The target is a bacterial DUF1801 domain-containing protein.

Target sequence: MKAVAVSVDAYITGFPPATQAVLKQLRSVINTTARQAEEKISYGMPAFILHGKNLLYYAGYKNHVALYAIPNVKEFQKDYSKYKTSGKGTIQFPLDKPLPVTLIKRIVKYRIQQLTPKP

Starting nanobody, numbered sequentially along the chain: QVQLVESGGGSVQAGGSLRLSCAASGQTSSIYWMGWFRQAPGKEREGVAALRTRGGTTYYADSVKGRFTVSLDNAKNTVYLQMNSLKPEDTALYYCAAGRDEDGFGGLREFYDYWGQGTQVTVSA

Co-folded model of the target and the binder:
């Protein structure tokens, strides 16, 4: 049975330096966009929690990082077409290209709205 | 296609144990995730435990850590959920699920392509 990382910092430290840099950037973009969300490890990967629900997850892989629980709505279809997606709420960002920070911010904001209770 | 059949559900008193089984058949070589989910009446289906079929790494919801163990018998294409120290709040319909996405995430039901019909677990006080 493999050891599971006990913190987001420990999770990221387990990757090669180039991957760590991209994971740290992704983490920072989500943190600064979703200031009320807290971080934890869920099912072996970093998660952001808002209002007791999972806002987004992310993970590192050999040649990309992935963002999970992204909205599957028409507004983002053109943006997602530039990347590999699962059609099930995953988008992959290659390690050898800059992260699309503006798109990630839009995704985070949309997810915040979905999880925010209406008055 | 993959078919999943759960068994082993039943009634037990709090503190007891049950072992669920999920037999997989069909094109099982394409499965990278196996997971257990549960749904209590009036609640959303939630993840309980999952494992990667490659490497065997297991994952658990916080509410069941230390009490539940998920395992895989590759020879029988069967995943098990050993449930110990059961509590009334564990009462639910338990579903087995299988996912084909190598890069998928076992904690989200959206990543599972195949589902069983469920097996009932009832824990009385």
């Amino acid at each position: 049975m493999k050891a599971v990382a006990v913190s987001v910092d420990a999770y990221i430290t387990g990757f090669p330096p180039a991957t760590q840099a991209v994971l740290k950037q992704l983490r920072s973009v989500i943190n600064t966009t979703a200031r009320q969300a807290e971080e934890k490890i869920s099912y072996g990967m970093p998660a952001f929690i808002l209002h007791g629900k999972n806002l987004l997850y992310y993970a590192g892989y050999k040649n990309h990082v992935a963002l999970y629980a992204i909205p599957n709505v028409k507004e983002f279809q053109k943006d997602y077409s530039k990347y590999k997606t699962s059609g099930k709420g995953t988008i992959q960002f290659p390690l050898d290209k800059p992260l699309p920070v503006t798109l990630i911010k839009r995704i985070v904001k949309y997810r915040i709205q979905q999880l925010t209770p209406k008055p | 296609q993959v078919q999943l059949v759960e068994s082993g559900g039943g009634s037990v008193q709090a503190g007891g144990s049950l072992r669920l089984s999920c037999a997989a058949s069909g094109q099982t070589s394409s499965i990278y995730w196996m997971g257990w989910f549960r749904q209590a009446p009036g609640k959303e289906r939630e993840g309980v435990a999952a494992l990667r079929t490659r490497g065997g790494t297991t994952y658990y919801a916080d509410s069941v850590k230390g009490r539940f163990t998920v395992s895989l018998d590759n020879a029988k294409n069967t995943v098990y959920l050993q449930m110990n120290s059961l509590k009334p709040e564990d009462t639910a319909l338990y579903y087995c699920a299988a996912g084909r996405d190598e890069d998928g995430f076992g904690g989200l039901r959206e990543f599972y392509d195949y589902w069983g019909q469920g097996t009932q677990v009832t824990v009385s006080a």

Every structure and binding effect described here is predicted by computation rather than measured.

## Step 1: F105M

Binder Phe105, in the CDR3 loop, has no assignable contacts because the starting nanobody has no reliable placement on the target. Does F105M, trading a ring for a flexible chain, reduce the predicted hold? Yes, it does. The placement stays uncertain, so contacts cannot say why.

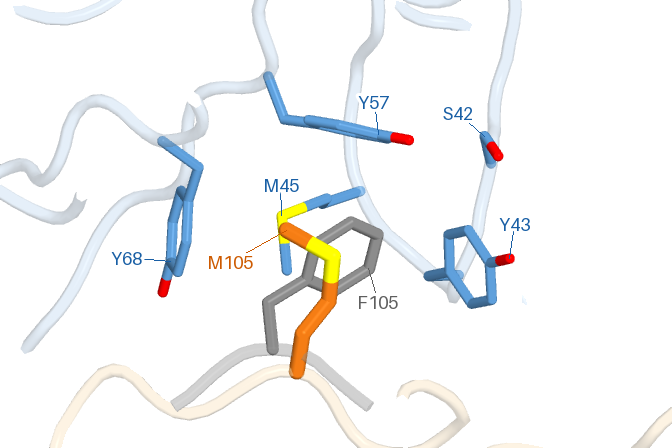
F105M near target Tyr43, Met45, Tyr57 and Tyr68, with the old side chain gray, the new one orange and target residues blue. Dashes in these pictures mark polar contacts in a single prediction; the text goes by what most predictions agree on, which may be fewer bonds.

## Step 2: L108S and D113E

These mutations make one CDR3 residue small and polar and lengthen an acidic one; neither original has known partners. Is binding lost in the model? Yes, predicted binding declines, and no dependable pose emerges.

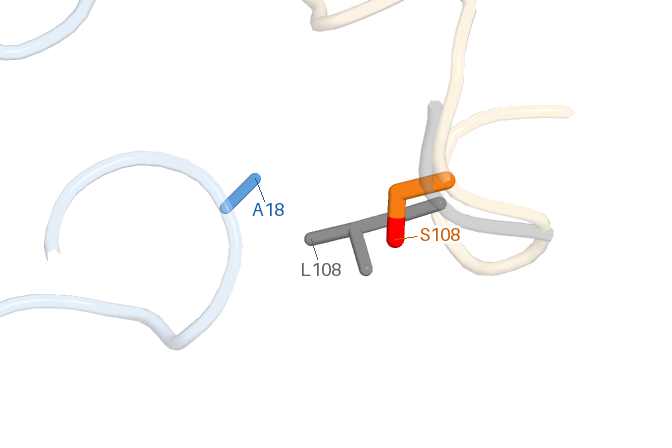
L108S near target Ala18, with the old binder overlaid on the new pose.

## Step 3: G106D and D113L

This pair adds a charge at one CDR3 position and removes one at another, both without established contacts. Is the predicted binding tighter, looser or the same? Looser, with the pose still unresolved.

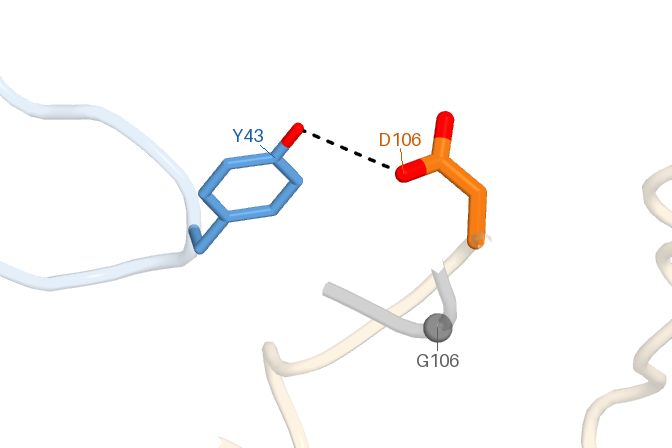
G106D near target Tyr43, with the old binder overlaid on the new pose.

## Step 4: G106A and L108I

Binder Gly106 gains a methyl group and Leu108 becomes its isomer, in a stretch of CDR3 with no defined partners. What does this do to predicted binding? It weakens it, and the nanobody remains unplaced.

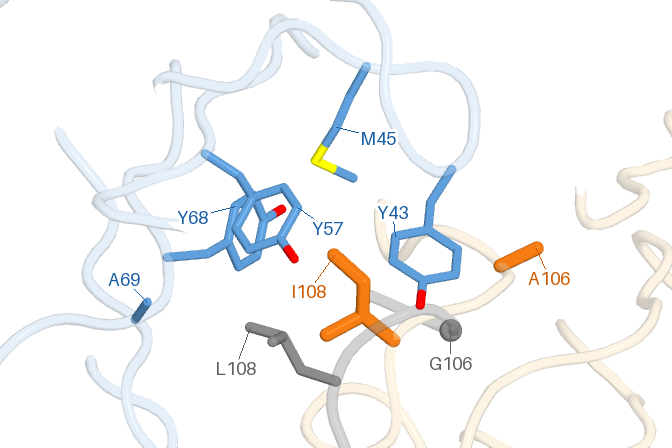
L108I and G106A near target Tyr43, Met45, Tyr57 and Tyr68.

## Step 5: Y59K and L108F

Here the binder gains a positive charge in CDR2 and a ring in CDR3, replacing residues whose contacts are unknown. Does the modelled grip suffer? Yes, it slackens, with no trustworthy interface to explain it.

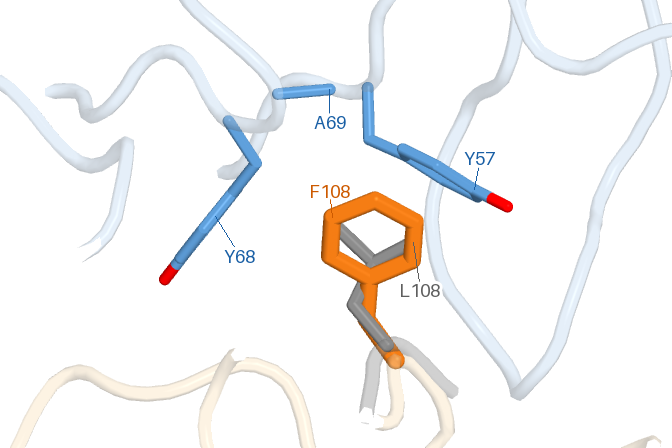
L108F near target Tyr57, Tyr68 and Ala69.

## Step 6: G107P and D113N

Proline restricts the CDR3 backbone and asparagine removes a charge, at positions with no known contacts. Is predicted binding lost? Yes, it falls, and the docking remains in doubt.

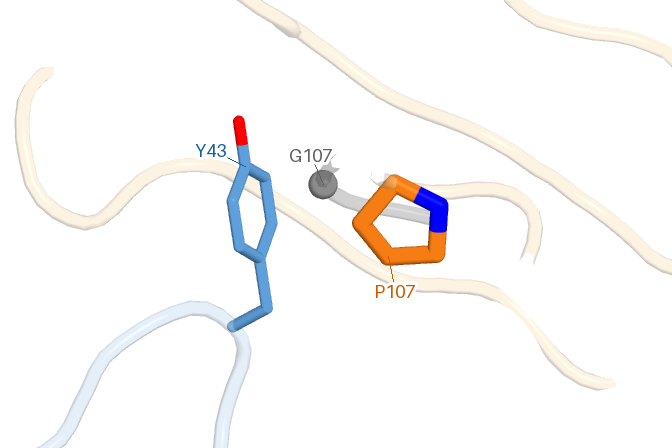
G107P near target Tyr43.

## Step 7: E110Q

Binder Glu110 in CDR3, also without assigned partners, becomes a neutral amide of similar size. What is the verdict: tighter, looser or the same? Looser, by prediction. Neutralizing this charge alone yields no convincing pose.

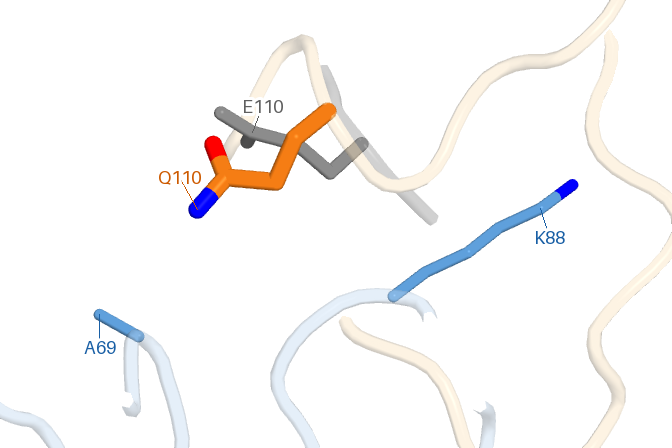
E110Q near target Ala69 and Lys88.

## Step 8: Y59W and G107I

Both mutations add bulk, one in CDR2 and one in CDR3, where no contacts are established. What happens to computed binding? It weakens, and the placement is again too uncertain to interpret.

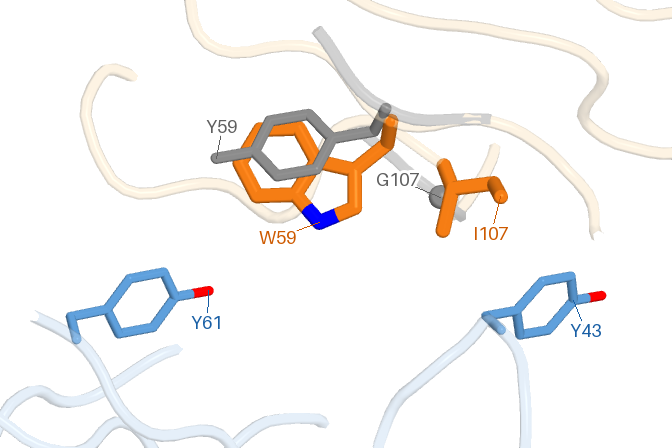
Y59W and G107I near target Tyr43 and Tyr61, with the old binder overlaid on the new pose.

## Step 9: G104I and F111Y

These add a branched side chain and a hydroxyl to CDR3 residues with no defined partners. Do they reduce the expected hold? Yes, and the pose stays unsettled. The parent sequence is still the starting one.

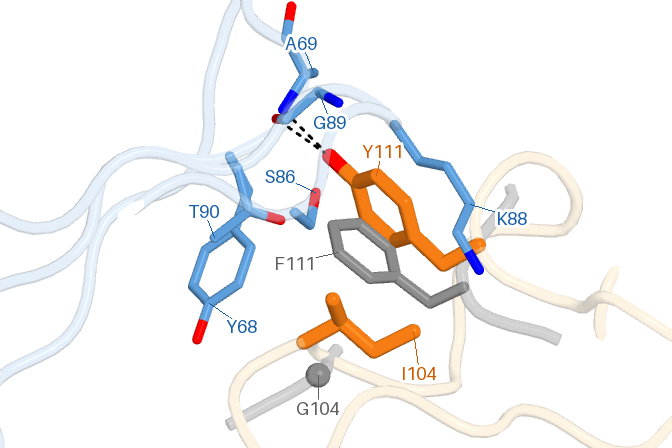
F111Y and G104I near target Tyr68, Ser86, Lys88 and Gly89.

## Step 10: D103L and E110Q

This step removes two negative charges from CDR3, neither with known contacts. Is binding lost? No, the model predicts a gain, and this becomes the parent sequence.

A credible pose appears. Binder Leu103 rests against target Lys84, Thr85 and Ser86, and its backbone hydrogen-bonds to target Thr90. Binder Gln110 hydrogen-bonds to the backbone of target Lys88. Leucine plausibly suits the nonpolar portions of these residues better than aspartate does. Since E110Q alone fared worse, D103L seems necessary, though it is never tried by itself.

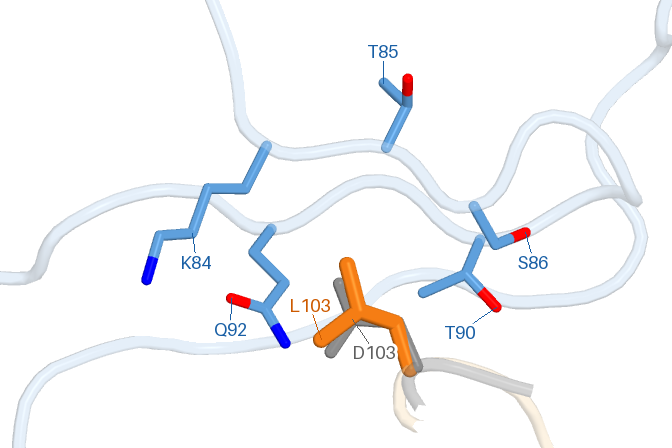
D103L near target Lys84, Thr85, Ser86 and Thr90, with the old binder overlaid on the new pose.

## Step 11: W33F

Binder Trp33 in CDR1 makes no consistent contact with the target. With the smaller ring of W33F, is predicted binding tighter, looser or the same? Much tighter, and the mutation joins the parent sequence.

Phe33 makes no consistent contact either, and binder Ala61 loses its contact with target Tyr43, so the contacts do not explain the gain. The smaller ring may let the binding loops settle differently.

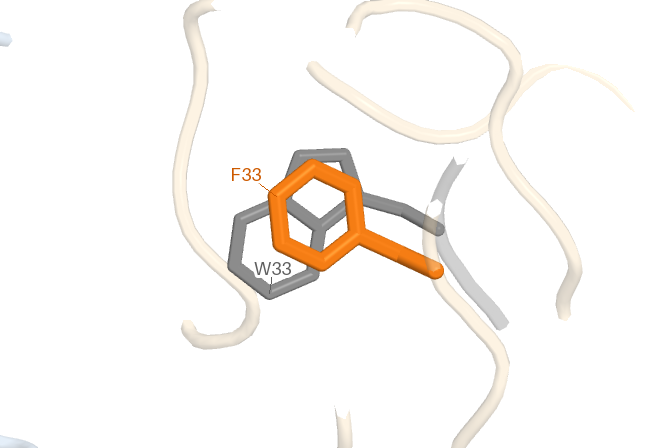
W33F, with no target residue close enough to be drawn.

## Step 12: G107D

Binder Gly107 in CDR3 only grazes target Tyr43. What does an aspartate here do to predicted binding? It weakens it greatly, and the pose is no longer reliable. Any side chain may crowd this spot or disturb a backbone shape that glycine allows, and burying a charge could add to the cost.

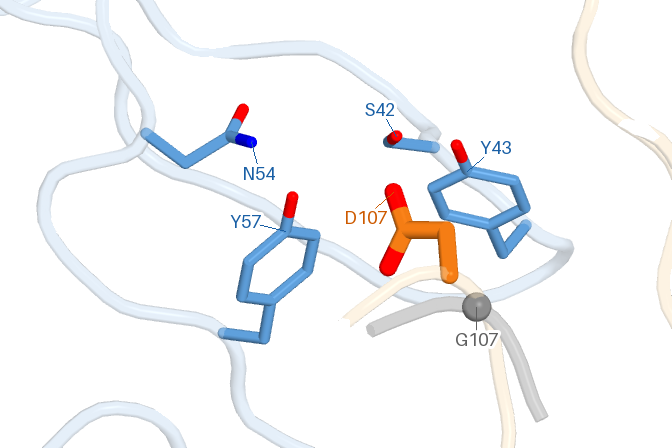
G107D near target Ser42, Tyr43, Asn54 and Tyr57, with the variant overlaid on the earlier pose.

## Step 13: F105I and G107P

Binder Phe105 nestles against target Tyr43, Met45, Tyr57 and Tyr68, while Gly107 brushes Tyr43. Does replacing both reduce the modelled hold? Yes, the hold is reduced.

Ile105 keeps only target Met45 and Tyr68, although binder Pro107, Ala61 and Leu108 now lean on target Tyr43. Isoleucine probably covers this aromatic patch less well than a ring, but the proline may share the blame.

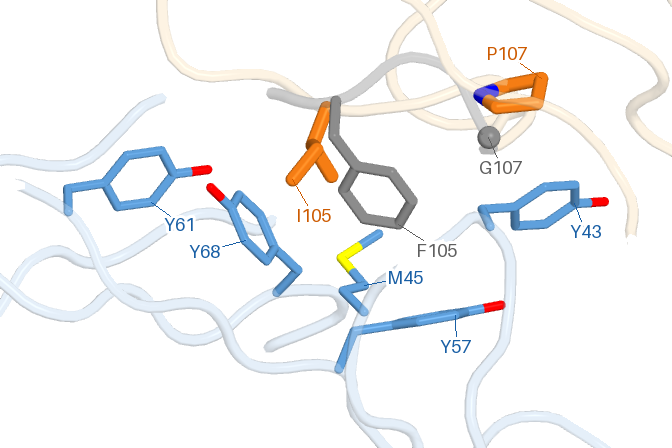
F105I and G107P near target Tyr43, Met45, Tyr57 and Tyr68.

## Step 14: F105Y

This mutation adds a hydroxyl to the binder ring that lies against target Tyr43, Met45, Tyr57 and Tyr68. Is binding lost? No, it is predicted to stay about the same, and the parent sequence keeps Phe105.

Tyr105 hydrogen-bonds to the backbone of target Tyr43 and retains the packing except with Tyr57. Binder Leu108 gains contacts with target Tyr43, Met45 and Tyr68. The ring seems to be what counts, with the new bond bringing no net benefit.

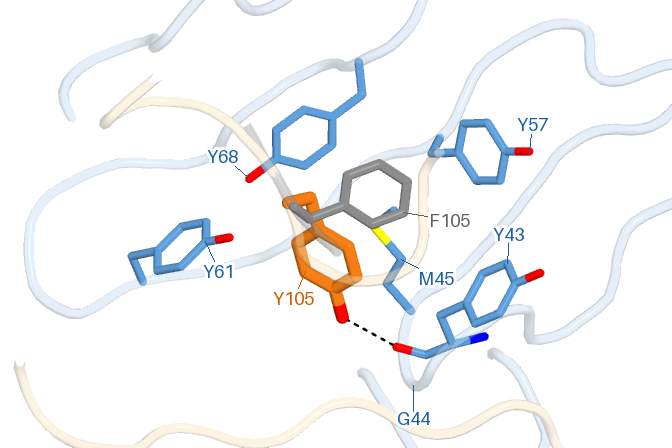
F105Y near target Tyr43, Met45, Tyr57 and Tyr68.

## Step 15: Y59F and G107F

Binder Tyr59 in CDR2 sits against target Tyr43, which Gly107 just reaches. With phenylalanine at both positions, is computed binding tighter, looser or the same? Far looser, and the pose becomes uncertain. Crowding at position 107 would fit the G107D result, but the missing hydroxyl at position 59 could also matter.

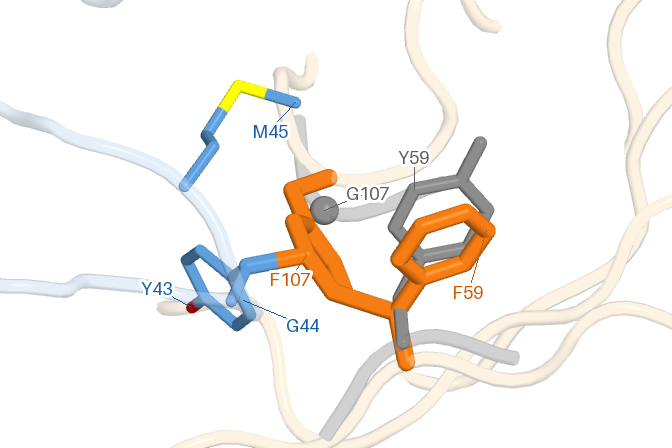
Y59F and G107F near target Tyr43, Gly44 and Met45.

## Step 16: Q110K

Binder Gln110 hydrogen-bonds to the backbone of target Lys88. What does a lysine in its place do to predicted binding? It weakens it. Lys110 keeps that bond, so the likely cost is a positive charge placed beside the target's own lysine.

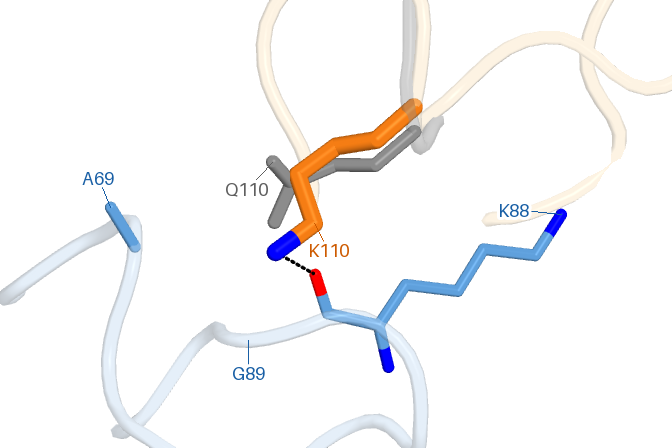
Q110K near target Ala69, Lys88 and Gly89.

## Step 17: Y59L

This mutation swaps binder Tyr59, which lies against target Tyr43, for a smaller aliphatic residue. Does it reduce the predicted hold? Yes, sharply.

Leu59 still meets target Tyr43, and binder Ala61 joins it. Further away, binder Asp101 stops packing against target Lys88, and binder Phe111 against target Tyr68. Tyrosine at position 59 may therefore set the angle of the whole nanobody.

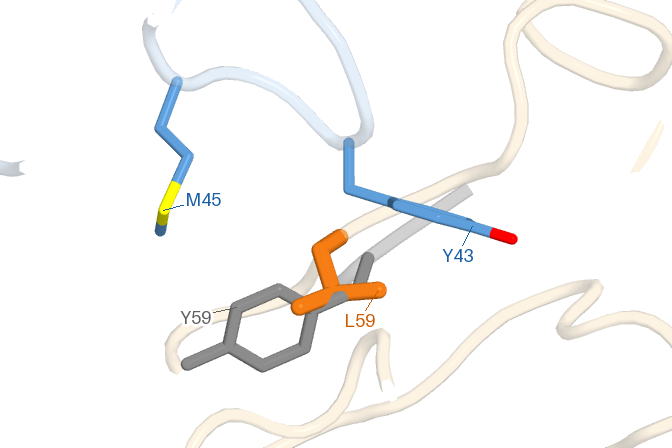
Y59L near target Tyr43 and Met45.

## What the target wants

The best design comes from step 11 and carries W33F, D103L and E110Q. It is predicted to bind far better than the start, with moderate confidence in its interface.

Final sequence: QVQLVESGGGSVQAGGSLRLSCAASGQTSSIYFMGWFRQAPGKEREGVAALRTRGGTTYYADSVKGRFTVSLDNAKNTVYLQMNSLKPEDTALYYCAAGRDELGFGGLRQFYDYWGQGTQVTVSA

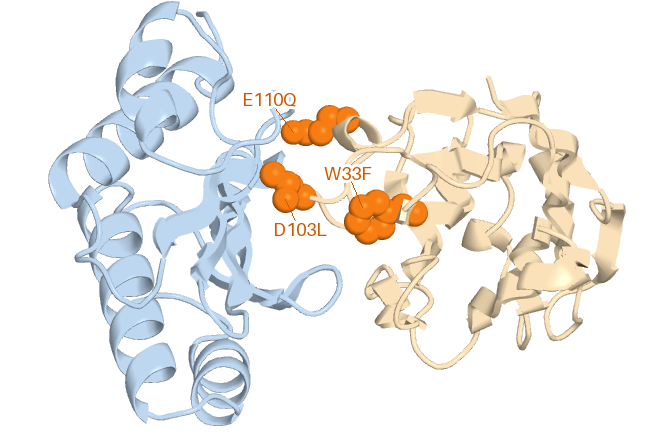
The final complex, with the target pale blue, the binder pale orange and the changed side chains as orange spheres.

The predictions favor a binder that covers two patches, mainly with CDR3. The first, formed by target Tyr43, Met45, Tyr57 and Tyr68, calls for rings and nonpolar side chains. Binder position 105 takes phenylalanine or tyrosine, Leu108 meets target Tyr57, and Phe111 meets target Tyr68. Binder Tyr59 rests on target Tyr43, which also hydrogen-bonds to the backbone of framework Gly47.

The second patch runs from target Lys84 to Thr90. Here the predictions favor leucine at binder position 103, paired with a neutral Gln110. Acidic residues complement it: binder Asp101 hydrogen-bonds to target Ser86, and binder Asp113 forms a salt bridge with target Lys88.

Away from direct contact, phenylalanine is favored over tryptophan at binder position 33. The predictions argue against a positive charge at 110 and against replacing Gly107 or Tyr59, although most of those replacements were tried only alongside another mutation.